The starting design is a 63-residue helical minibinder set against RsfS, the ribosomal silencing factor from Actinomycetota. Its first helix supplies most of the interface, and its second touches a target loop at one edge.

Target sequence: MSGEEPAVRHSPGRSGEEITREMAETAAGAANAMFGRETTLIDLRGLVSYADYFVVTSAETDRQTRRIAEEVIDRMAEKGYRPRSRRVDGESPWISLDYLDVVVHIFTDEARDYYRLESLWRSAPQERWEG

Starting binder: QRPLTPEEFKFEFQAQQVLRAIKYKVEDAVEAGGAEAERLLREVDRTIAELRELIREYRRSLQ

The predicted pose of the binder on its target:
């Protein structure tokens, strides 16, 4: 009885948590489609009050991080999601795309390595995203 | 200026996440009004407490 076309996000009874998870997966997939490196979903639910998920990815150059950000924005917009704000200016060592309960962070490989970013989320479940 | 140390960056990064969340909860409270605004402002109090905890932890990490 699941022979219907995937009527994405129109399934009756979907919770806000299911929608937020789908957003995180969509963003992670978009990052990988534009060659994001070590894309990781970080589950913050119950651990902090300011987000449900972070999606973290990285790329070799600032230019590539911007291309990843644009792909994420495009893919999220296809599903009807727009960022509340985006931080893509040159004052920050990373780009953040803020979808409220989901925040996408895009770093250069250099910044990710130098700051040892994996330690920030040691206590949260992390999932390397392959899809 | 000088690049941040890893500890400085970790603090700044986490603090910025908390500050943005506070800003958006307040904006949403203004938009909603009523009981929903009161609920959101209670969430802001919790989020501020998280920032205070981050500050205490950072100060301890300096010495």
């Amino acid at each position: 009885m699941s022979g219907e076309e995937p009527a994405v996000r129109h399934s009756p009874g979907r919770s806000g948590e299911e929608i937020t998870r789908e957003m995180a997966e969509t963003a992670a997939g978009a990052a990988n489609a534009m060659f994001g490196r070590e894309t990781t979903l970080i589950d913050l639910r119950g651990l902090v009050s300011y987000a449900d998920y972070f999606v973290v990815t990285s790329a070799e150059t600032d230019r590539q991080t911007r291309r990843i950000a644009e792909e994420v924005i495009d893919r999220m917009a296809e599903k009807g999601y727009r960022p509340r704000s985006r931080r893509v200016d040159g004052e920050s060592p990373w780009i953040s795309l803020d979808y409220l309960d989901v925040v996408v962070h895009i770093f250069t490989d250099e910044a990710r390595d130098y700051y040892r970013l994996e330690s920030l989320w040691r206590s949260a479940p992390q999932e390397r995203w392959e899809g | 200026q000088r690049p941040l140390t890893p500890e400085e960056f970790k603090f700044e990064f986490q603090a910025q996440q908390v500050l943005r969340a506070i800003k958006y909860k307040v904006e949403d409270a203004v938009e909603a009004g009523g009981a929903e605004a009161e609920r959101l402002l209670r969430e802001v109090d919790r989020t501020i407490a998280e920032l205070r905890e981050l500050i205490r932890e950072y100060r301890r990490s300096l010495q």

All structures here are modeled, and every verdict on binding is a prediction drawn from them rather than a measurement.

Along helix 1, binder P6, F9, K10 and F13 face a largely aromatic and aliphatic target surface that includes W94, Y115, L117 and L120. Binder Q17, V18 and A21 gather around target Y50. Farther along, binder Y24 lies against target R84 and L100, while binder E27 and D28 form salt bridges with that arginine. From helix 2, T47 and E50 hydrogen-bond to target S49.

## F9V+Y24A

The double mutant F9V+Y24A is strongly disfavored by the calculation relative to the starting design. Binder F9 ordinarily rests against target W94, F107, Y115 and L117, while binder Y24 contacts target R84, D98 and L100 and hydrogen-bonds to S85. With both rings removed, the binder cannot be placed reliably. Lost packing is a likely cause, but the two mutations cannot be judged separately.

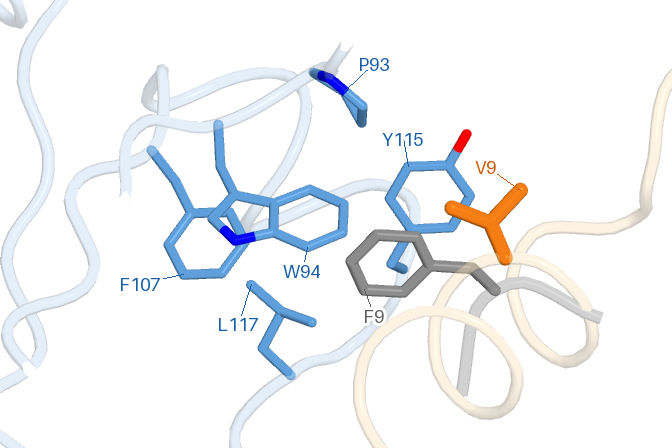
F9V laid onto the earlier pose, with the old side chain in gray, the new one in orange, and target residues including W94, F107, Y115 and L117 in blue. Only one of the repeated predictions is pictured each time, with dashes for its possible hydrogen bonds; only those that persist from model to model count as bonds in the text.

## E50L

E50L underperforms the starting design in silico. The binder's glutamate hydrogen-bonds to both the backbone and the side chain of target S49, which a leucine side chain cannot do. That may explain the loss, although the mutant's position on the target is uncertain.

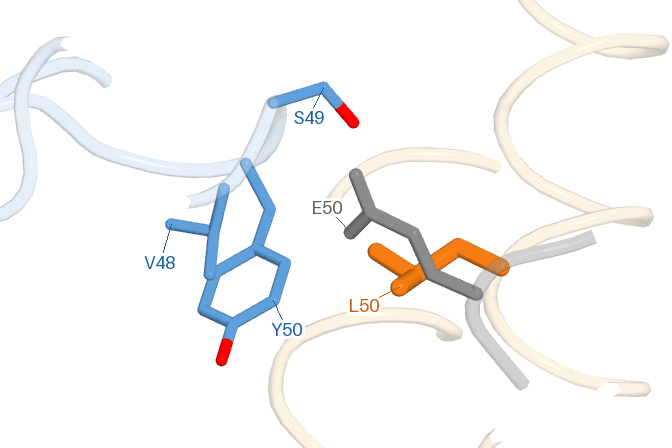
E50L beside target V48, S49 and Y50.

## E50R

With E50R, predicted affinity falls, and no dependable binding mode emerges. Arginine is polar, but it donates hydrogen bonds where glutamate accepts them. Polarity alone therefore seems insufficient opposite target S49.

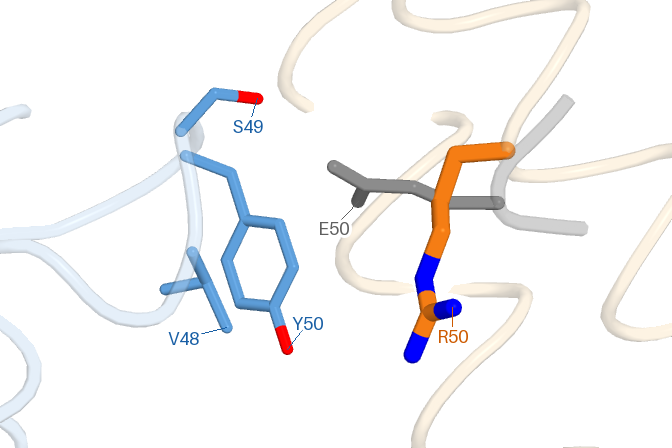
E50R with target V48, S49 and Y50.

## F9E

F9E is expected to hurt greatly. It puts a carboxylate where the binder's phenyl ring sat among target W94, Y115 and L117, and the model no longer settles on a trustworthy complex. Burying a charge among nonpolar groups is costly, and that cost probably adds to the loss of ring packing.

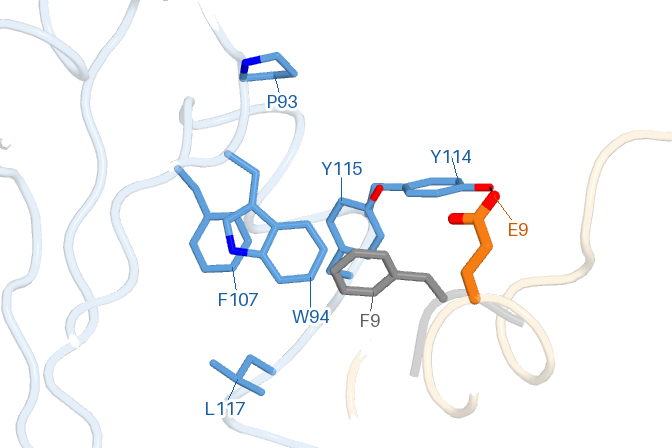
F9E amid target W94, F107, Y115 and L117.

## E27T

E27T leaves predicted affinity about the same. The salt bridge to target R84 disappears, and threonine finds no lasting partner. Binder D28 also pairs with that arginine, which may make E27 dispensable. The mutation is not carried forward.

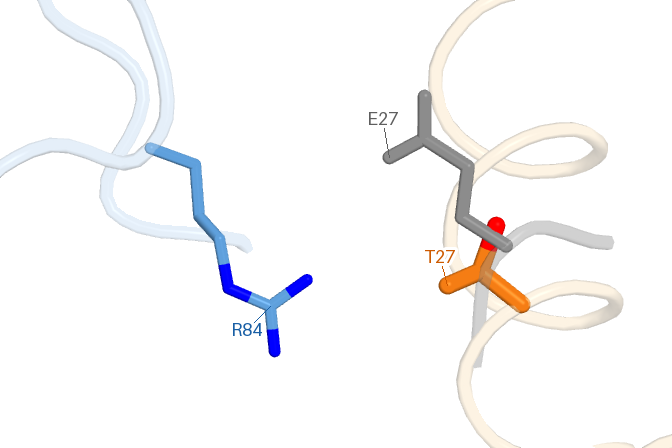
E27T and target R84.

## E50K

By the score, E50K is inferior to the starting design. Lysine cannot accept hydrogen bonds from target S49 as the binder's glutamate can, and the modeled complex is too uncertain to show what it touches instead. Leucine, arginine and lysine all fall short here, which suggests that this target loop prefers a hydrogen-bond acceptor.

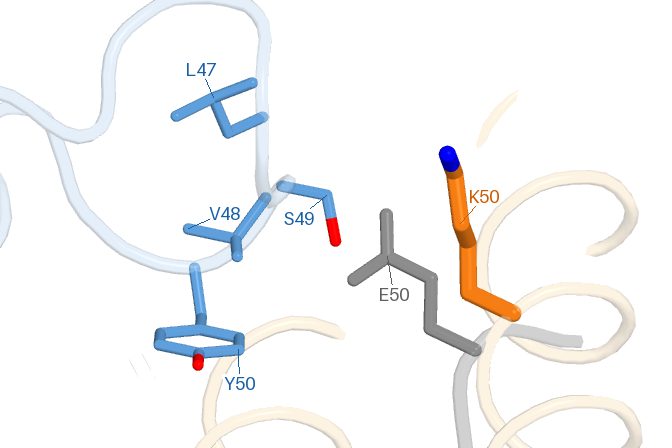
E50K near target L47, V48, S49 and Y50.

## A15S

The calculation is essentially indifferent to A15S. Neither alanine nor serine keeps contact with the target, so the added hydroxyl has no evident job at the interface. The starting sequence remains the best design so far.

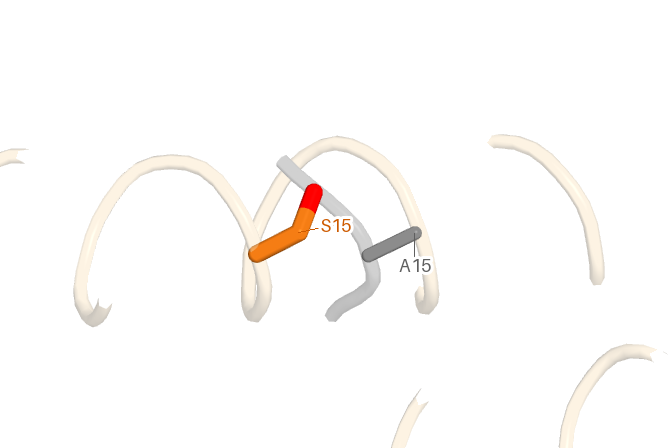
A15S, with no target residue near enough to be drawn.

## Q17M+V18I

Q17M+V18I outperforms the starting design in silico. Both positions keep their partners: binder M17 lies against target Y50 and F54, and binder I18 against target Y50. Methionine replaces a polar amide with a flexible nonpolar chain, and isoleucine adds a carbon, so either could suit these aromatic rings better.

Nearby packing also shifts. Binder F13 gains target F54 and L117, binder F9 loses target F107, and binder E50 trades packing against target S49 for Y50. The credit belongs to the pair, and both mutations enter the best design so far.

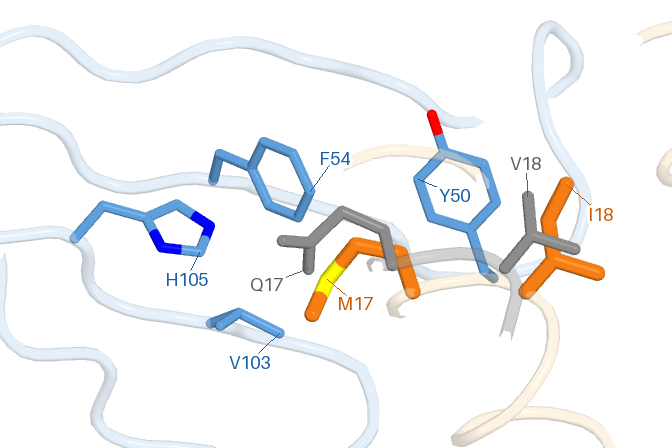
Q17M+V18I with target Y50, F54, V103 and H105.

## P6R

With P6R, predicted affinity rises sharply. The binder's proline only rested against target Y114. Arginine reaches the backbone of target Y115 and R116, hydrogen-bonding to both and to S119. It also lies against target R116 despite their like charges, so the new bonds appear to outweigh any repulsion. Backbone carbonyls can be good partners for arginine even beside a positive side chain.

Elsewhere, binder Q14 gains a hydrogen bond to target Y50 and binder K25 to the backbone of target S49, while binder K10 gives up its bond to target S119. P6R joins Q17M+V18I in the best design so far.

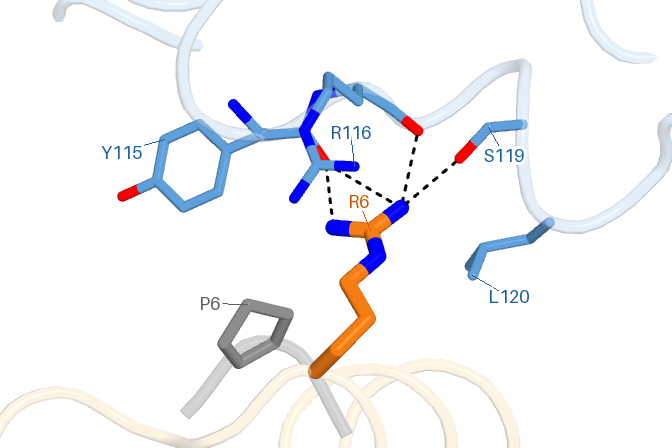
P6R, with the old binder laid onto the new pose, beside target Y115, R116, S119 and L120.

## Y24H

Y24H is inferior by the score to the best design so far. Histidine still lies against target R84 and L100, but hydrogen-bonds to target D98 instead of S85, and binder Q14 loses its bond to target Y50. The smaller, more polar ring may cover this surface less well than tyrosine does.

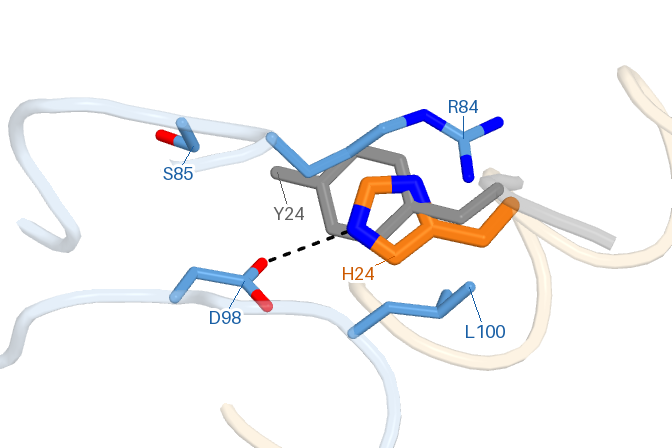
Y24H among target R84, S85, D98 and L100.

## K10R

K10R underperforms by a wide margin in silico. The new arginine keeps lysine's contact with target L120 and adds hydrogen bonds to target S119 and the backbone of Y115 and R116. However, binder R6 already uses these partners, and it loses its bond to target R116. Binder F13 also loses target F54, and binder Q14 its bond to target Y50. The two binder arginines seem to compete for one site, a reminder to weigh new contacts against those they displace.

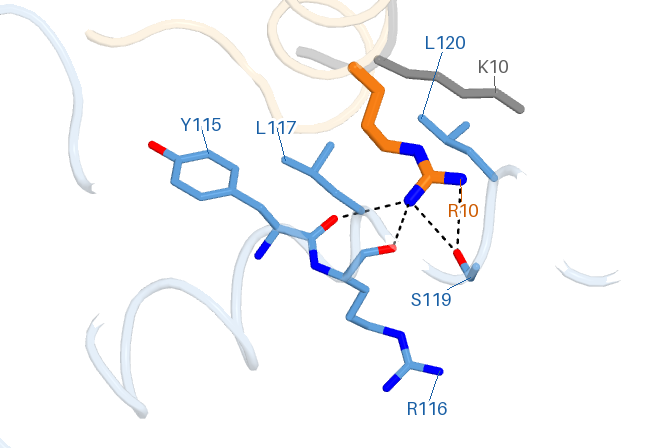
K10R, with the old binder laid onto the new pose, near target Y115, R116, S119 and L120.

## Y24L

For Y24L, predicted affinity falls steeply. Leucine still touches target R84 and L100 but cannot hydrogen-bond to S85. Farther away, binder R6 loses its bonds to the target backbone, and binder Q14 its bond to target Y50. Since histidine costs less than leucine here, a flat ring bearing a polar group appears to suit the site better than nonpolar bulk.

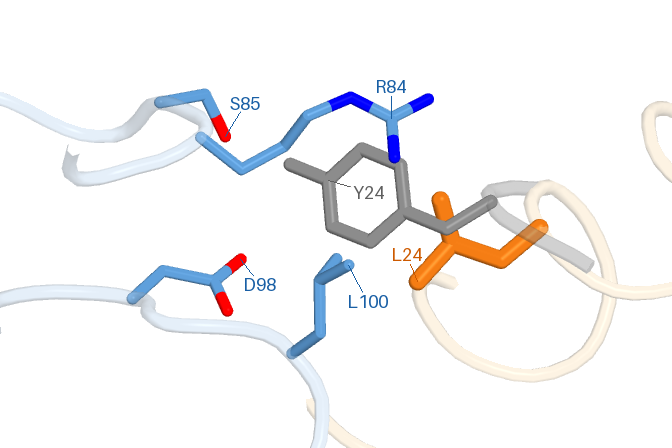
Y24L beside target R84, S85, D98 and L100.

## F13V

F13V is heavily disfavored by the calculation. The binder's phenylalanine spans target F54, W94, H105, L117 and W121, whereas valine reaches only W94. Binder R6 and Q14 lose hydrogen bonds as well. The short side chain probably leaves this pocket underfilled and alters how the helix sits.

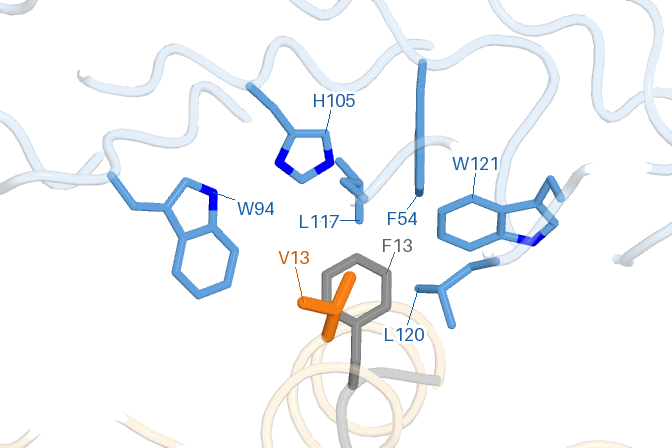
F13V facing target F54, W94, H105, L117 and W121.

## F9D+R20L

Together, F9D+R20L are expected to hurt severely, and the model gives no reliable arrangement of the two proteins. Aspartate brings charge to the nonpolar site around target W94 and L117, while leucine cannot keep binder R20's salt bridge to target D98. The result with F9E suggests that F9D could be enough, but the separate cost of R20L is unknown.

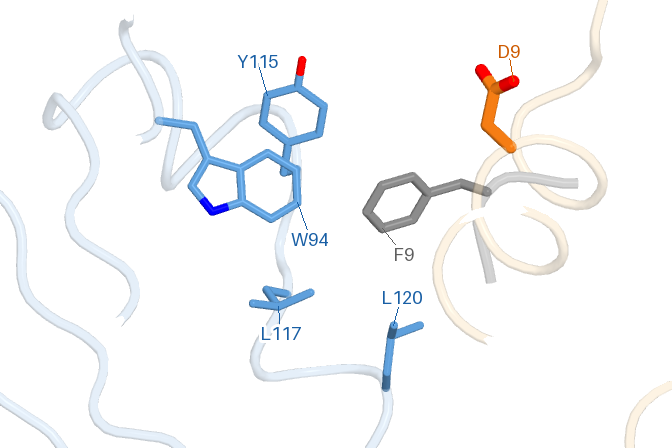
F9D laid onto the earlier pose, with target W94, Y115, L117 and L120.

## D28E

D28E is far inferior by the score. Glutamate keeps the charge and adds just one methylene, yet the salt bridge to target R84 is lost. Toward the other end of the helix, binder R6 loses hydrogen bonds to target R116 and S119. Side-chain length seems to matter, although the local contacts do not explain the distant changes.

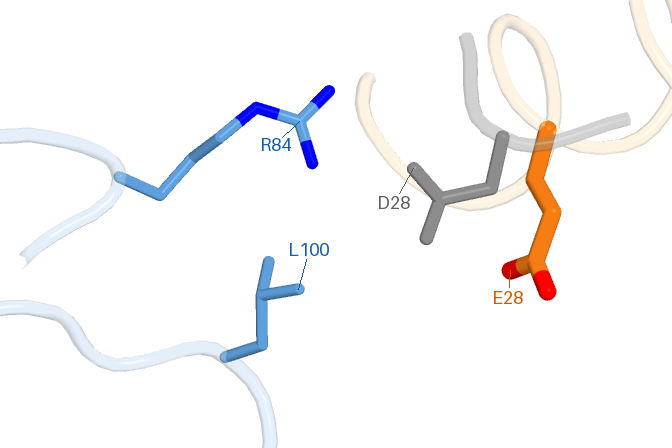
D28E near target R84 and L100.

## D28N

D28N makes predicted affinity fall sharply. Asparagine is about the size of aspartate but neutral, and it holds no stable contact with the target. Binder R6 also loses its hydrogen bonds to target Y115, R116 and S119, bonding to the backbone of Y114 instead. Taken with D28E, this suggests that the bridge to target R84 depends on both charge and length.

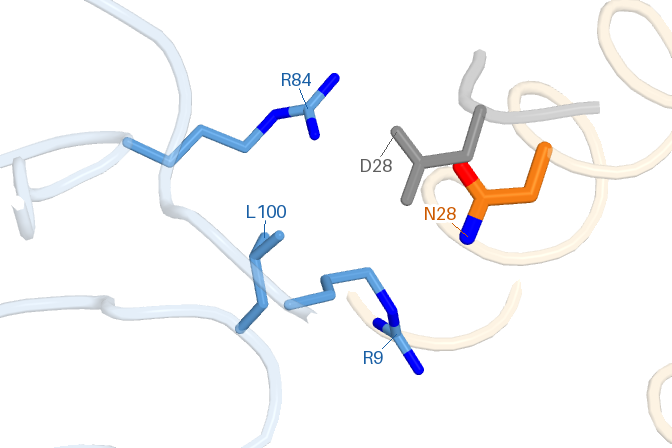
D28N with target R9, R84 and L100.

## F13Y+D28F

F13Y+D28F is disfavored by the calculation. Binder Y13 keeps the phenylalanine's partners, adds target L120 and hydrogen-bonds to target H105. Binder F28 gives up the salt bridge and only grazes target V8. Binder M17 also loses target V103, and binder Y24 its bond to target S85.

The setback is smaller than for D28E or D28N, so the missing bridge alone probably does not set the size of the penalty. Binder R6 keeps its bonds here, and tyrosine may compensate, but neither mutation is tested alone.

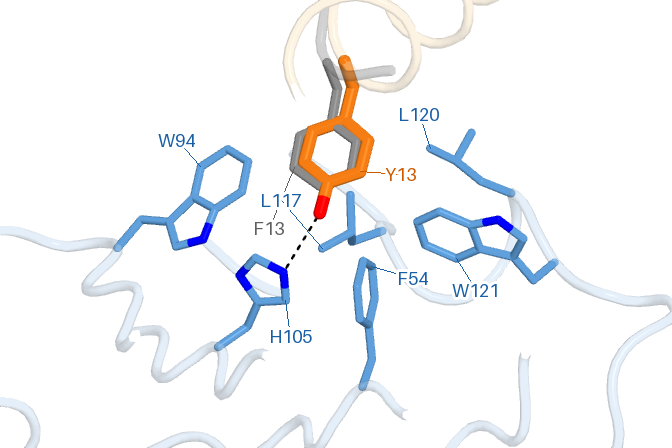
F13Y among target F54, W94, H105, L117, L120 and W121.

## F13L

F13L greatly underperforms in silico. Leucine retains target W94 and L117 but misses F54, H105 and W121, and binder R6 and Q14 again lose hydrogen bonds. As with valine, being nonpolar seems insufficient without the breadth of a ring. The best design so far carries P6R+Q17M+V18I.

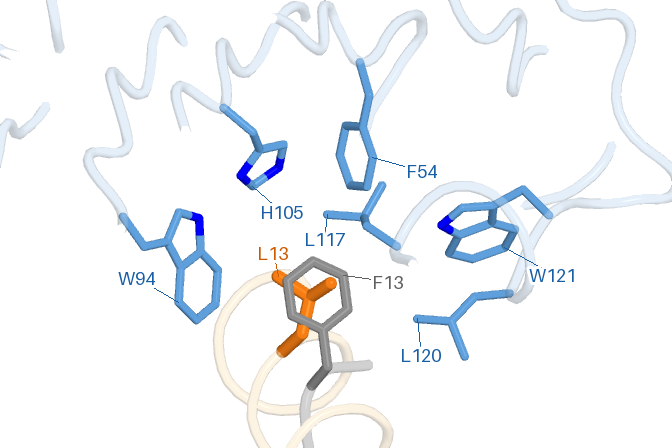
F13L facing target F54, W94, H105, L117 and W121.

## T47N

T47N is expected to help. Like threonine, asparagine hydrogen-bonds to target S49, and it adds a bond to that residue's backbone. Its longer reach plausibly secures the loop better, even though binder E50 loses its packing against target S49. The mutation is kept.

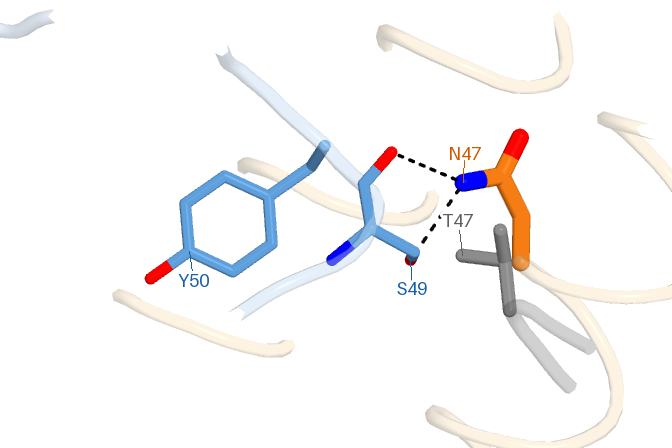
T47N beside target S49 and Y50.

## The resulting design and what RsfS wants

The best design overall carries P6R+Q17M+V18I+T47N. Its predicted affinity is far above that of the starting design, and its interface is modeled with confidence.

Final binder: QRPLTREEFKFEFQAQMILRAIKYKVEDAVEAGGAEAERLLREVDRNIAELRELIREYRRSLQ

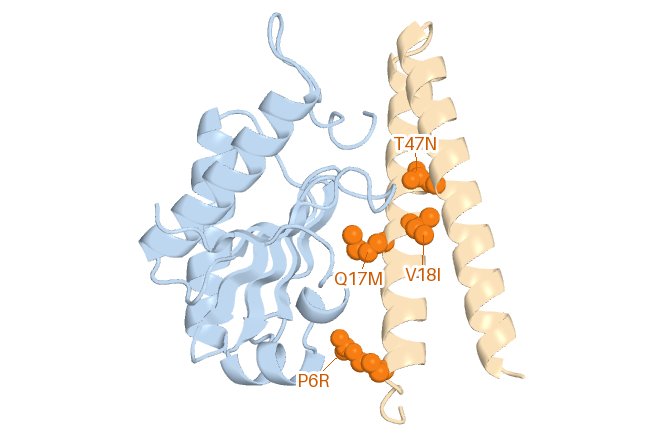
The whole final complex, with the target in pale blue, the binder in pale orange and the side chains that differ from the start as orange spheres.

The predictions favor an interface built on the aromatic residues of helix 1: binder F9 and F13 against the target surface around W94 and L117, and binder Y24 against target R84 and L100. Between these sites, they favor the nonpolar binder pair M17 and I18 around target Y50.

Around this core, they favor polar side chains with suitable reach. These are binder R6 for the backbone of target Y115 and R116, binder D28 for target R84, and binder N47 and E50 for target S49. Binder positions 15 and 27 tolerate the small polar residues tried there.

The calculations argue against making the aromatic residues smaller or aliphatic, placing an acid at binder position 9, or replacing binder E50 with a nonpolar or positive residue. Even conservative swaps such as K10R, D28E and D28N carry large predicted costs, so each mutation is best judged by its effect on the whole interface.